User: Which surface of the target does this nanobody cover? The target is a plant protein containing the N-terminal domain of the 26S proteasome regulatory subunit Rpn6.

Target: MSSSYLPATTDSIAQALEASNRSDSISILYRVLDDPSSSPDALRIKEQAITNLSDYLREENRAQDLCNLLTVETLLFTDSQGKNCQNCQGNY

Starting nanobody: QVQLVESGGGLVQAGGSLRLSCAASGITISNYAIGWYRQAPGKERELVAGIIISLGRTYYADSVKGRFTISRDNAKNTVYLQMNSLKPEDTAVYYCAAISEYDPGYRYWGQGTQVTVSS

Folding the sequences together gives this model.
């Protein structure tokens, strides 16, 4: 069981955005979400990671992965209430 | 209809333990994420612990790591929060919430249970 994560920092986001291909960018962003920290700064970075992941998963037509990601967002961020995935029910 | 009923709150001395229960009806929790949140007077509601039941993945606020444990009993359709080494700062109303993987932007909330930790 690997627990390889990246620290939830602006450097890790930059690493994802500078990756040479989409698959690497997605992998890096998921590793940022695996950071066990829940500090305010780490949560802010994880929110950025979720935003970028959502865009990539939508572009890749990965609807189930997007719904799973939005579930994590709703769990972690209390002020995200009211966001929904209009496509989760109808675009599988 | 979805119902979540919290129980197990109460008054406890600092250093003590409590176990909260969130019993669900109208849903089967195995396809949900369940979170425990708390709200102290004058403060925003914050995540304490959460579980994505289909994945077995758990999350904890930094302030409770090592002291609180979230768990589930799918047969009883219930999620628990074991709270050990309680501090006065843990005093709050504790709510459980359920998040469907099919409507992930919405939380179904329970009514809450009061936890009061005296020094």
């Amino acid at each position: 069981m690997s627990s390889s994560y990246l620290p939830a920092t602006t450097d890790s986001i930059a690493q994802a955005l500078e990756a040479s291909n989409r698959s690497d960018s997605i992998s890096i962003l998921y590793r940022v979400l695996d950071d066990p920290s829940s500090s305010p700064d780490a949560l802010r970075i994880k929110e950025q990671a979720i935003t970028n992941l959502s865009d990539y998963l939508r572009e890749e037509n990965r609807a189930q992965d997007l719904c799973n990601l939005l579930t994590v967002e709703t769990l972690l961020f209390t002020d995200s209430q009211g966001k929904n995935c209009q496509n989760c029910q109808g675009n599988y | 209809q979805v119902q979540l009923v919290e129980s197990g709150g109460g008054l406890v001395q600092a250093g003590g333990s409590l176990r909260l229960s969130c019993a669900a009806s109208g849903i089967t929790i195995s396809n949900y994420a369940i979170g425990w949140y708390r709200q102290a007077p004058g403060k925003e509601r914050e995540l304490v612990a959460g579980i994505i039941i289909s994945l077995g993945r758990t999350y904890y606020a930094d302030s409770v790591k090592g002291r609180f444990t979230i768990s589930r009993d799918n047969a009883k359709n219930t999620v628990y929060l074991q709270m050990n080494s309680l501090k006065p700062e843990d005093t709050a109303v504790y709510y459980c919430a359920a998040i469907s993987e099919y409507d992930p932007g919405y939380r179904y909330w329970g009514q809450g249970t009061q936890v009061t930790v005296s020094s």

Expert: It covers a largely nonpolar helical stretch around the target's T71, T74, L75 and L76, plus loops near S38 and T78. Names like these refer to the target unless marked as the binder's, and numbering is sequential along each chain, with no antibody scheme. All structures and effects here are computed, not measured in experiments.

User: What happens with I to V at position 99 and R to G at position 107, both in CDR3?

Expert: The isoleucine rests on T71, T74 and L75, and the arginine hydrogen-bonds to the backbone of T74 and F77. This candidate scores far below the start, with no reliable pose. Trimming both side chains probably removes support, though their shares cannot be separated.

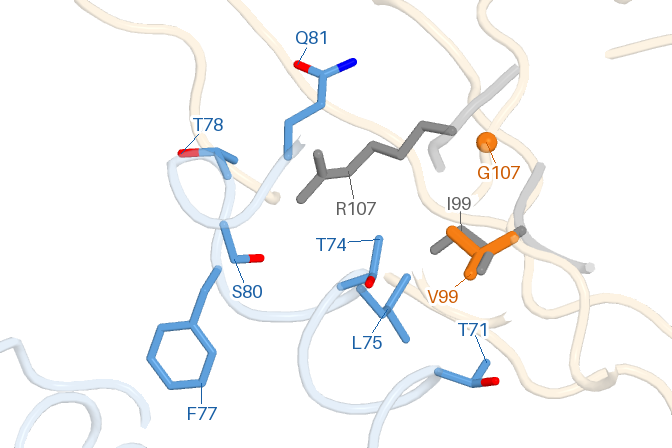
I to V at position 99 and R to G at position 107 near T74, L75 and F77, with old side chains gray, new ones orange and target residues blue. Here and below, any dashes link polar atoms that lie close in one sampled model; a bond that most other predictions lack is treated as absent in the text.

User: And I to L at position 99 with E to S at position 101?

Expert: The isoleucine lies against the helix, while the neighbouring glutamate only grazes C67, N68 and T71. Predicted binding is greatly reduced. The model cannot place this binder with confidence, so no contacts explain the loss.

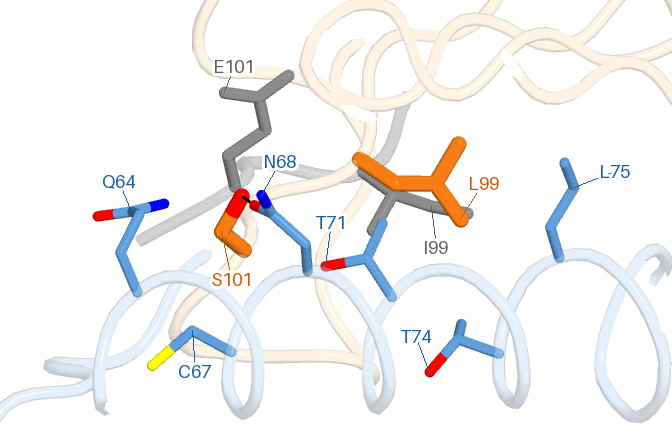
I to L at position 99 and E to S at position 101, beside C67, T71 and L75.

User: What about P to H at position 104 and R to K at position 107?

Expert: The proline contacts L70, T71 and C88, and its backbone bonds to T74, as does the arginine. The modelled interaction gets weaker, and the pose is uncertain. Losing proline's rigidity or arginine's branched hydrogen-bonding group could be responsible.

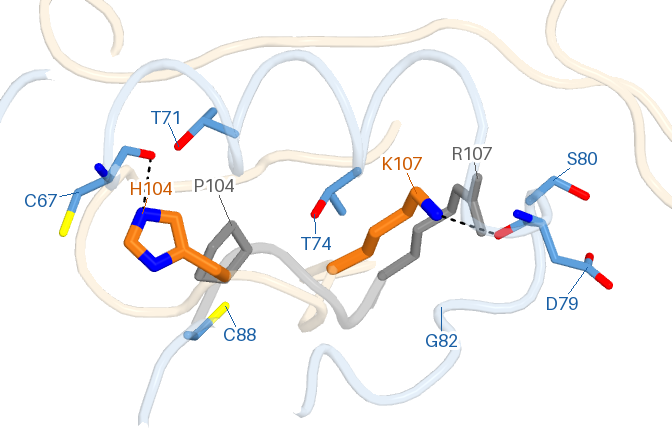
P to H at position 104 and R to K at position 107, near T71, T74 and C88.

User: Take A to G at position 33, L to M at position 55 and R to F at position 57.

Expert: In CDR1, the alanine just brushes T71. In CDR2, the leucine has no steady contact and the arginine hardly reaches D34. The candidate scores far above the start and becomes the working design.

The glycine still only brushes T71, but the methionine lies against Y30, N68, L69 and V72, and the phenylalanine covers V72, L75 and L76. Burying this nonpolar patch probably helps, although no single substitution can be credited.

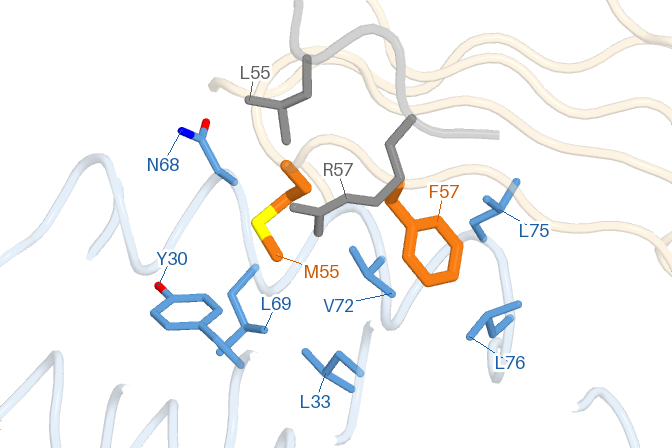
L to M at position 55 and R to F at position 57, with Y30, L69, V72, L75 and L76.

User: How do I to E at position 51 and F to H at position 57 fare?

Expert: The isoleucine is at the fringe of L75, and the phenylalanine covers V72, L75 and L76. The pair is expected to reduce affinity sharply. Histidine hydrogen-bonds to D34 and gives up the nonpolar contacts, apparently a poor trade. Glutamate adds little contact and may unsettle the nanobody's core.

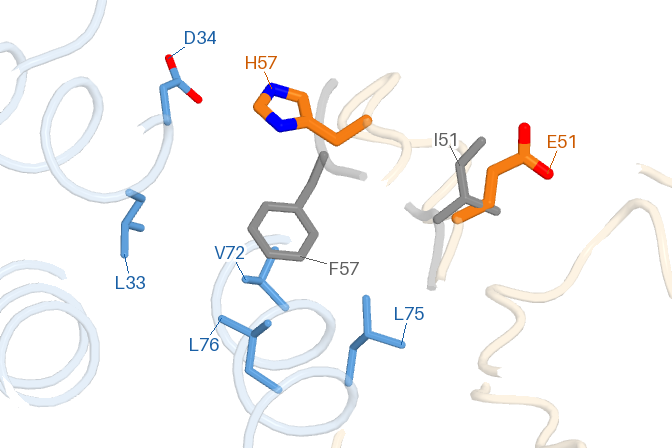
I to E at position 51 and F to H at position 57, near D34, V72 and L75.

User: What does S to F at position 54 do alone?

Expert: The serine scarcely meets N68. With phenylalanine, predicted binding is reduced. The ring reaches N68 and T71, but the binder's M55 loses L69, suggesting that the bulk displaces a useful neighbour.

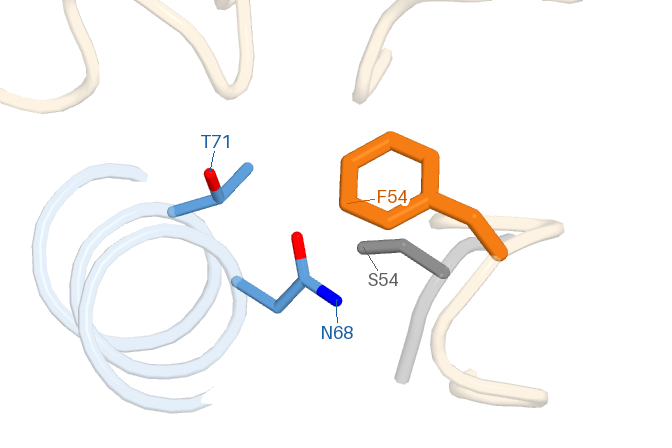
S to F at position 54, beside N68 and T71.

User: And I to V at position 52?

Expert: This CDR2 isoleucine sits against T71, V72 and L75. The modelled interaction gets stronger, so valine enters the working design. It keeps T71 and V72 and releases L75. The contacts don't explain the gain, though a smaller side chain may fit more comfortably.

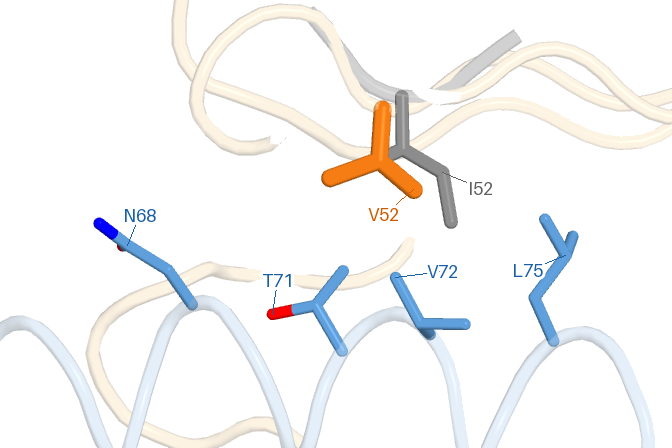
I to V at position 52, with T71, V72 and L75.

User: Consider F to M at position 57 and P to D at position 104.

Expert: The phenylalanine spans V72, L75 and L76, whereas the proline now has no consistent contact. This candidate scores below the working design. Methionine holds only V72, and aspartate finds no partner. Uncovering the two leucines is a plausible cause, but the proline may also matter for loop shape.

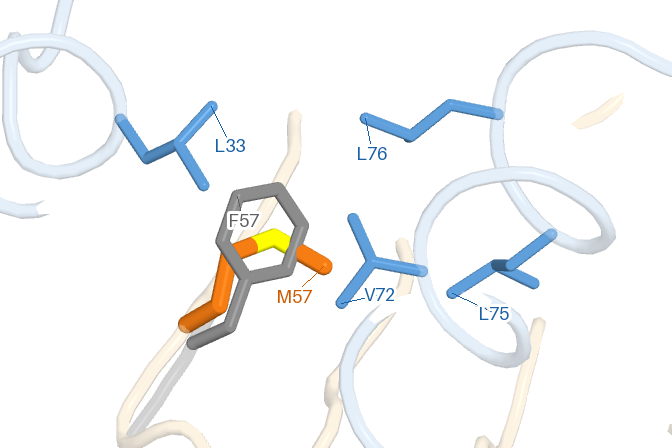
F to M at position 57, near V72, L75 and L76.

User: What about M to L at position 55, F to K at position 57 and E to A at position 101?

Expert: The methionine and phenylalanine cover the patch from Y30 to L76, and the glutamate skims Q64, C67 and T71. The modelled interaction gets much weaker. The pose shifts, leucine keeps only N68, lysine forms a salt bridge with D34, and alanine touches C67. The charge pair seemingly cannot replace the lost packing.

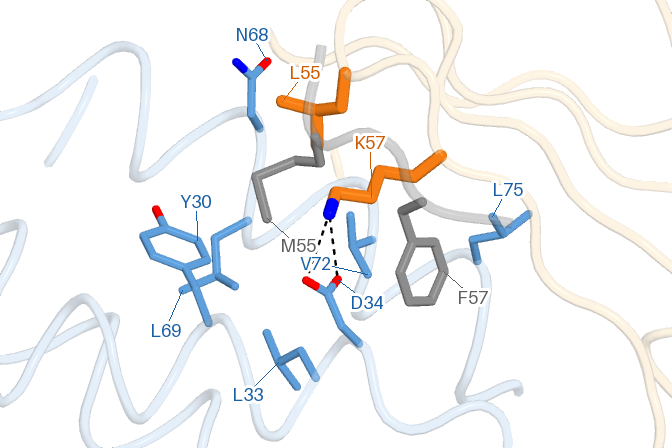
M to L at position 55 and F to K at position 57, with Y30, D34, N68 and V72.

User: How about V to L at position 52 and Y to I at position 59?

Expert: The valine contacts T71 and V72, and the tyrosine leans on L76. Together the substitutions are expected to reduce affinity. Isoleucine retains L76, but leucine trades V72 for N68, and the binder's M55 loses L69. The longer side chain at position 52 may crowd CDR2.

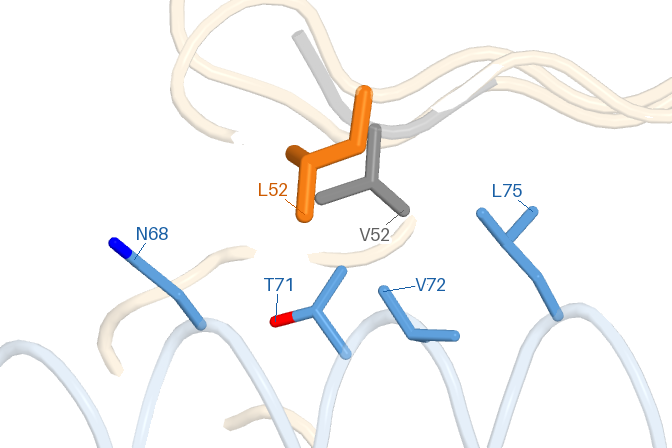
V to L at position 52, beside N68, T71 and V72.

User: What comes of G to N at position 56 and E to S at position 101?

Expert: The glycine has no stable contact, and the glutamate only skims the helix near C67. Predicted binding is improved, and both are carried forward. Asparagine stays clear of the target, while serine hydrogen-bonds to the C67 backbone and touches L70.

A short hydroxyl side chain plausibly suits this spot, but asparagine could contribute through loop shape. Serine also appeared in the low-scoring candidate with leucine at position 99, so its value may depend on its surroundings.

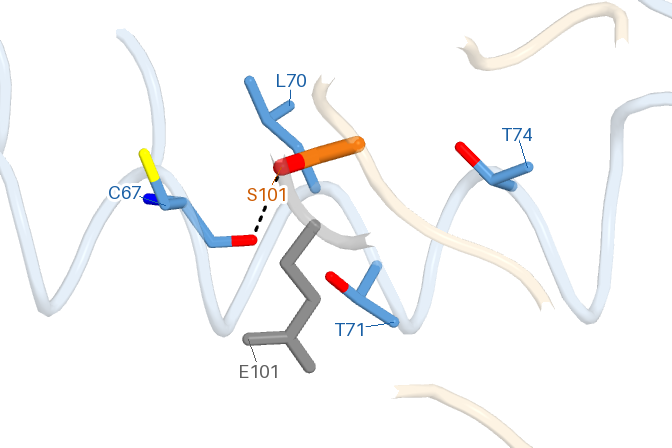
E to S at position 101, near C67 and L70.

User: And Y to N at position 32 with Y to D at position 59?

Expert: The first tyrosine grazes T71, and the second rests on S38 and L76. The candidate scores far below the working design. Asparagine makes no steady contact, aspartate hardly meets L76, and the binder shifts, losing its bond to C67. A charge probably suits that leucine surface poorly.

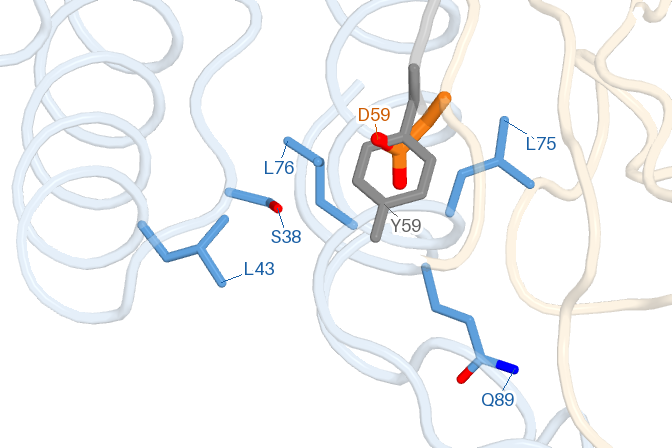
Y to D at position 59, with S38, L75 and L76.

User: What does F to S at position 57 do by itself?

Expert: The ring lies across V72, L75 and L76. Replacing it greatly reduces predicted binding. Serine finds no lasting contact, the pose moves, and the binder's M55 loses L69. This isolated substitution supports the ring's role as an anchor.

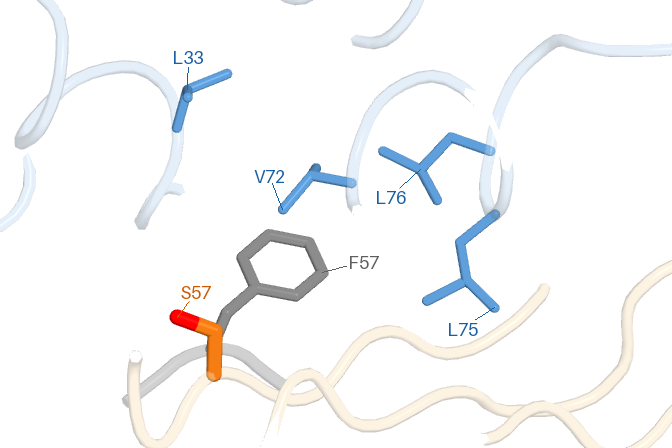
F to S at position 57, beside V72, L75 and L76.

User: Take G to S at position 50, S to F at position 54 and T to N at position 58.

Expert: The glycine is just within reach of L75, the serine now hydrogen-bonds to N68, and the threonine brushes the target's M1. The modelled interaction gets far weaker, with no dependable pose. Phenylalanine cannot make serine's bond and was unfavorable alone, though the other substitutions may add to the loss.

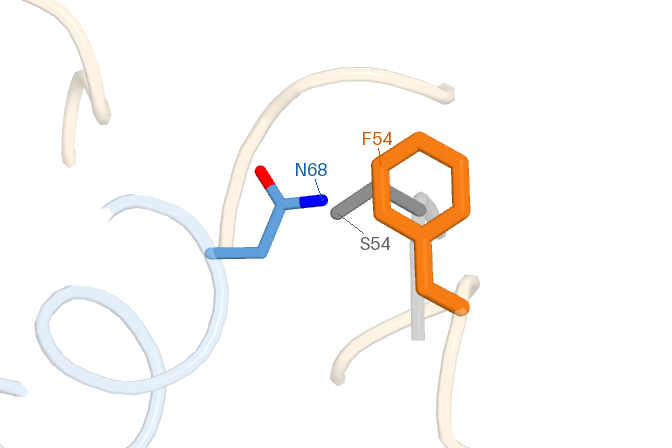
S to F at position 54, next to N68.

User: What about M to L at position 55, F to M at position 57 and S to N at position 101?

Expert: The first two residues cover the nonpolar patch, and the serine bonds to C67. A large drop in affinity is expected. Leucine retains only N68 and methionine only V72, while asparagine bonds to the L70 backbone and T74. Those bonds apparently fail to offset the reduced coverage.

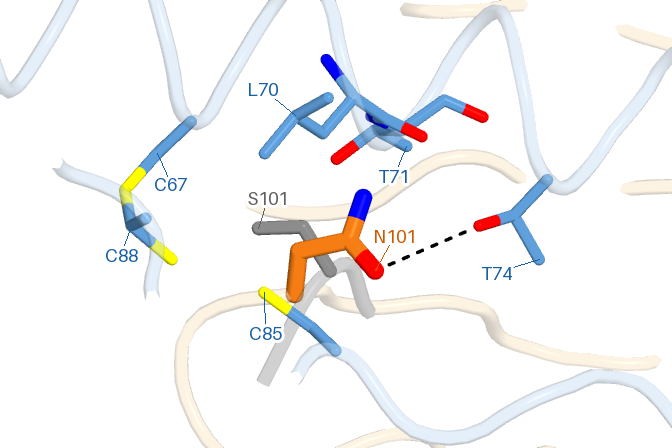
S to N at position 101, with C67, L70 and T74.

User: And G to E at position 33 with S to T at position 101?

Expert: The glycine lies close to T71, and the serine contacts C67 and L70. This candidate scores far below the working design and yields no trustworthy pose. Both substitutions add bulk near the helix, so crowding is possible, but unconfirmed.

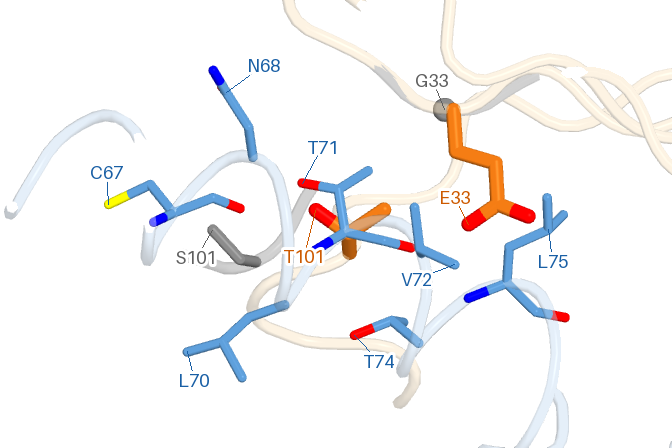
G to E at position 33 and S to T at position 101, near C67, L70 and T71.

User: How do G to A at position 35 and Y to L at position 59 fare?

Expert: The glycine borders L75, and the tyrosine touches S38 and L76. Predicted binding is strongly reduced. Alanine stays marginal and leucine contacts L75 and L76, but the pose shifts, separating the binder's L47 from L75 and its K65 from S38. Nonpolar character alone may be insufficient at position 59, or the added methyl at position 35 may interfere.

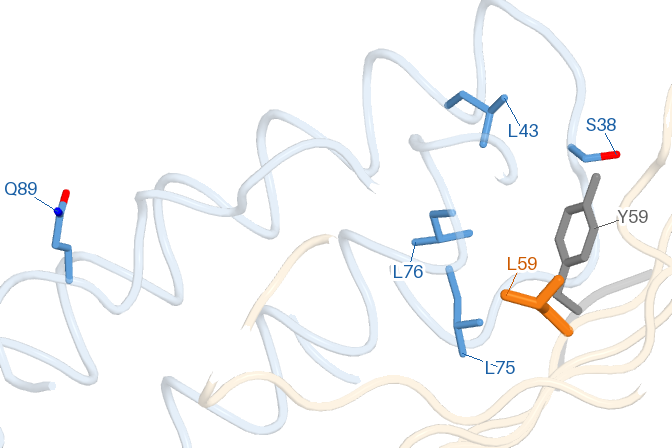
Y to L at position 59, with S38, L75 and L76.

User: What about G to D at position 50, V to L at position 52 and T to L at position 58?

Expert: The glycine and threonine only graze the target's L75 and M1, respectively, while the valine sits on T71 and V72. The modelled interaction gets much weaker, and no convincing pose emerges. A charge beside L75 or crowding at position 52 could explain it.

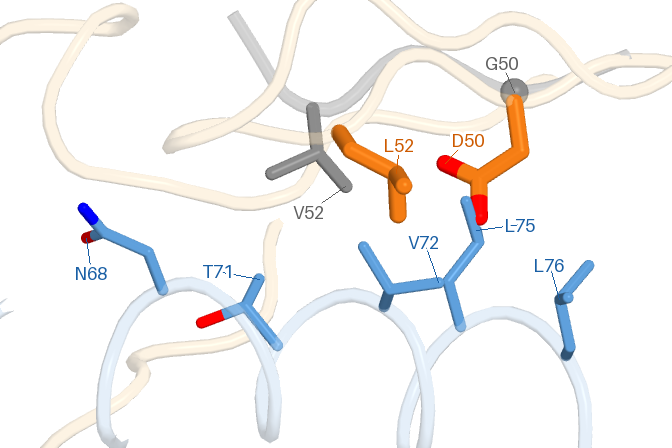
G to D at position 50 and V to L at position 52, near T71, V72 and L75.

User: Which design comes out best, and what does this target want?

Expert: The best carries the binder substitutions to G33, V52, M55, N56, F57 and S101. It scores far above the start, with a confidently predicted interface.

Final nanobody: QVQLVESGGGLVQAGGSLRLSCAASGITISNYGIGWYRQAPGKERELVAGIVISMNFTYYADSVKGRFTISRDNAKNTVYLQMNSLKPEDTAVYYCAAISSYDPGYRYWGQGTQVTVSS

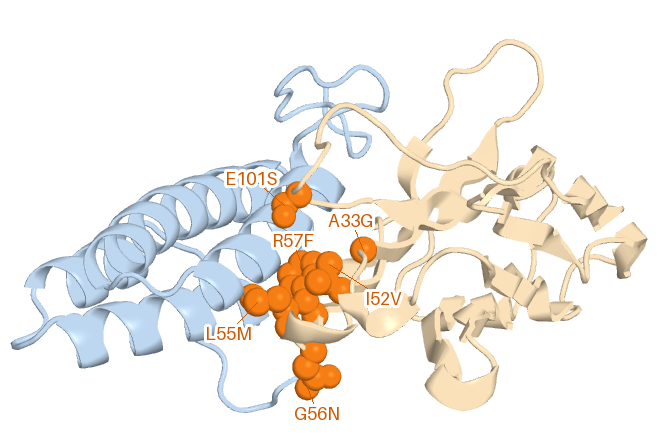
The final complex, with the target pale blue, the binder pale orange and side chains that differ from the start as orange spheres.

The predictions favor nonpolar coverage from CDR2: phenylalanine at position 57 over V72, L75 and L76, methionine at 55 reaching Y30 and L69, and compact valine at 52 against T71 and V72. Small hydroxyl side chains suit the edges, with serine at 54 bonding to N68 and serine at 101 to the C67 backbone.

They also favor keeping the binder's Y59 on S38 and L76, its I99 on T74 and L75, and its R107 bonded to the backbone around T78, although these were only changed in combinations. They argue against trading the ring at 57 for polar contacts with D34, adding bulk at 54 and, less certainly, enlarging the glycines at 33, 35 and 50.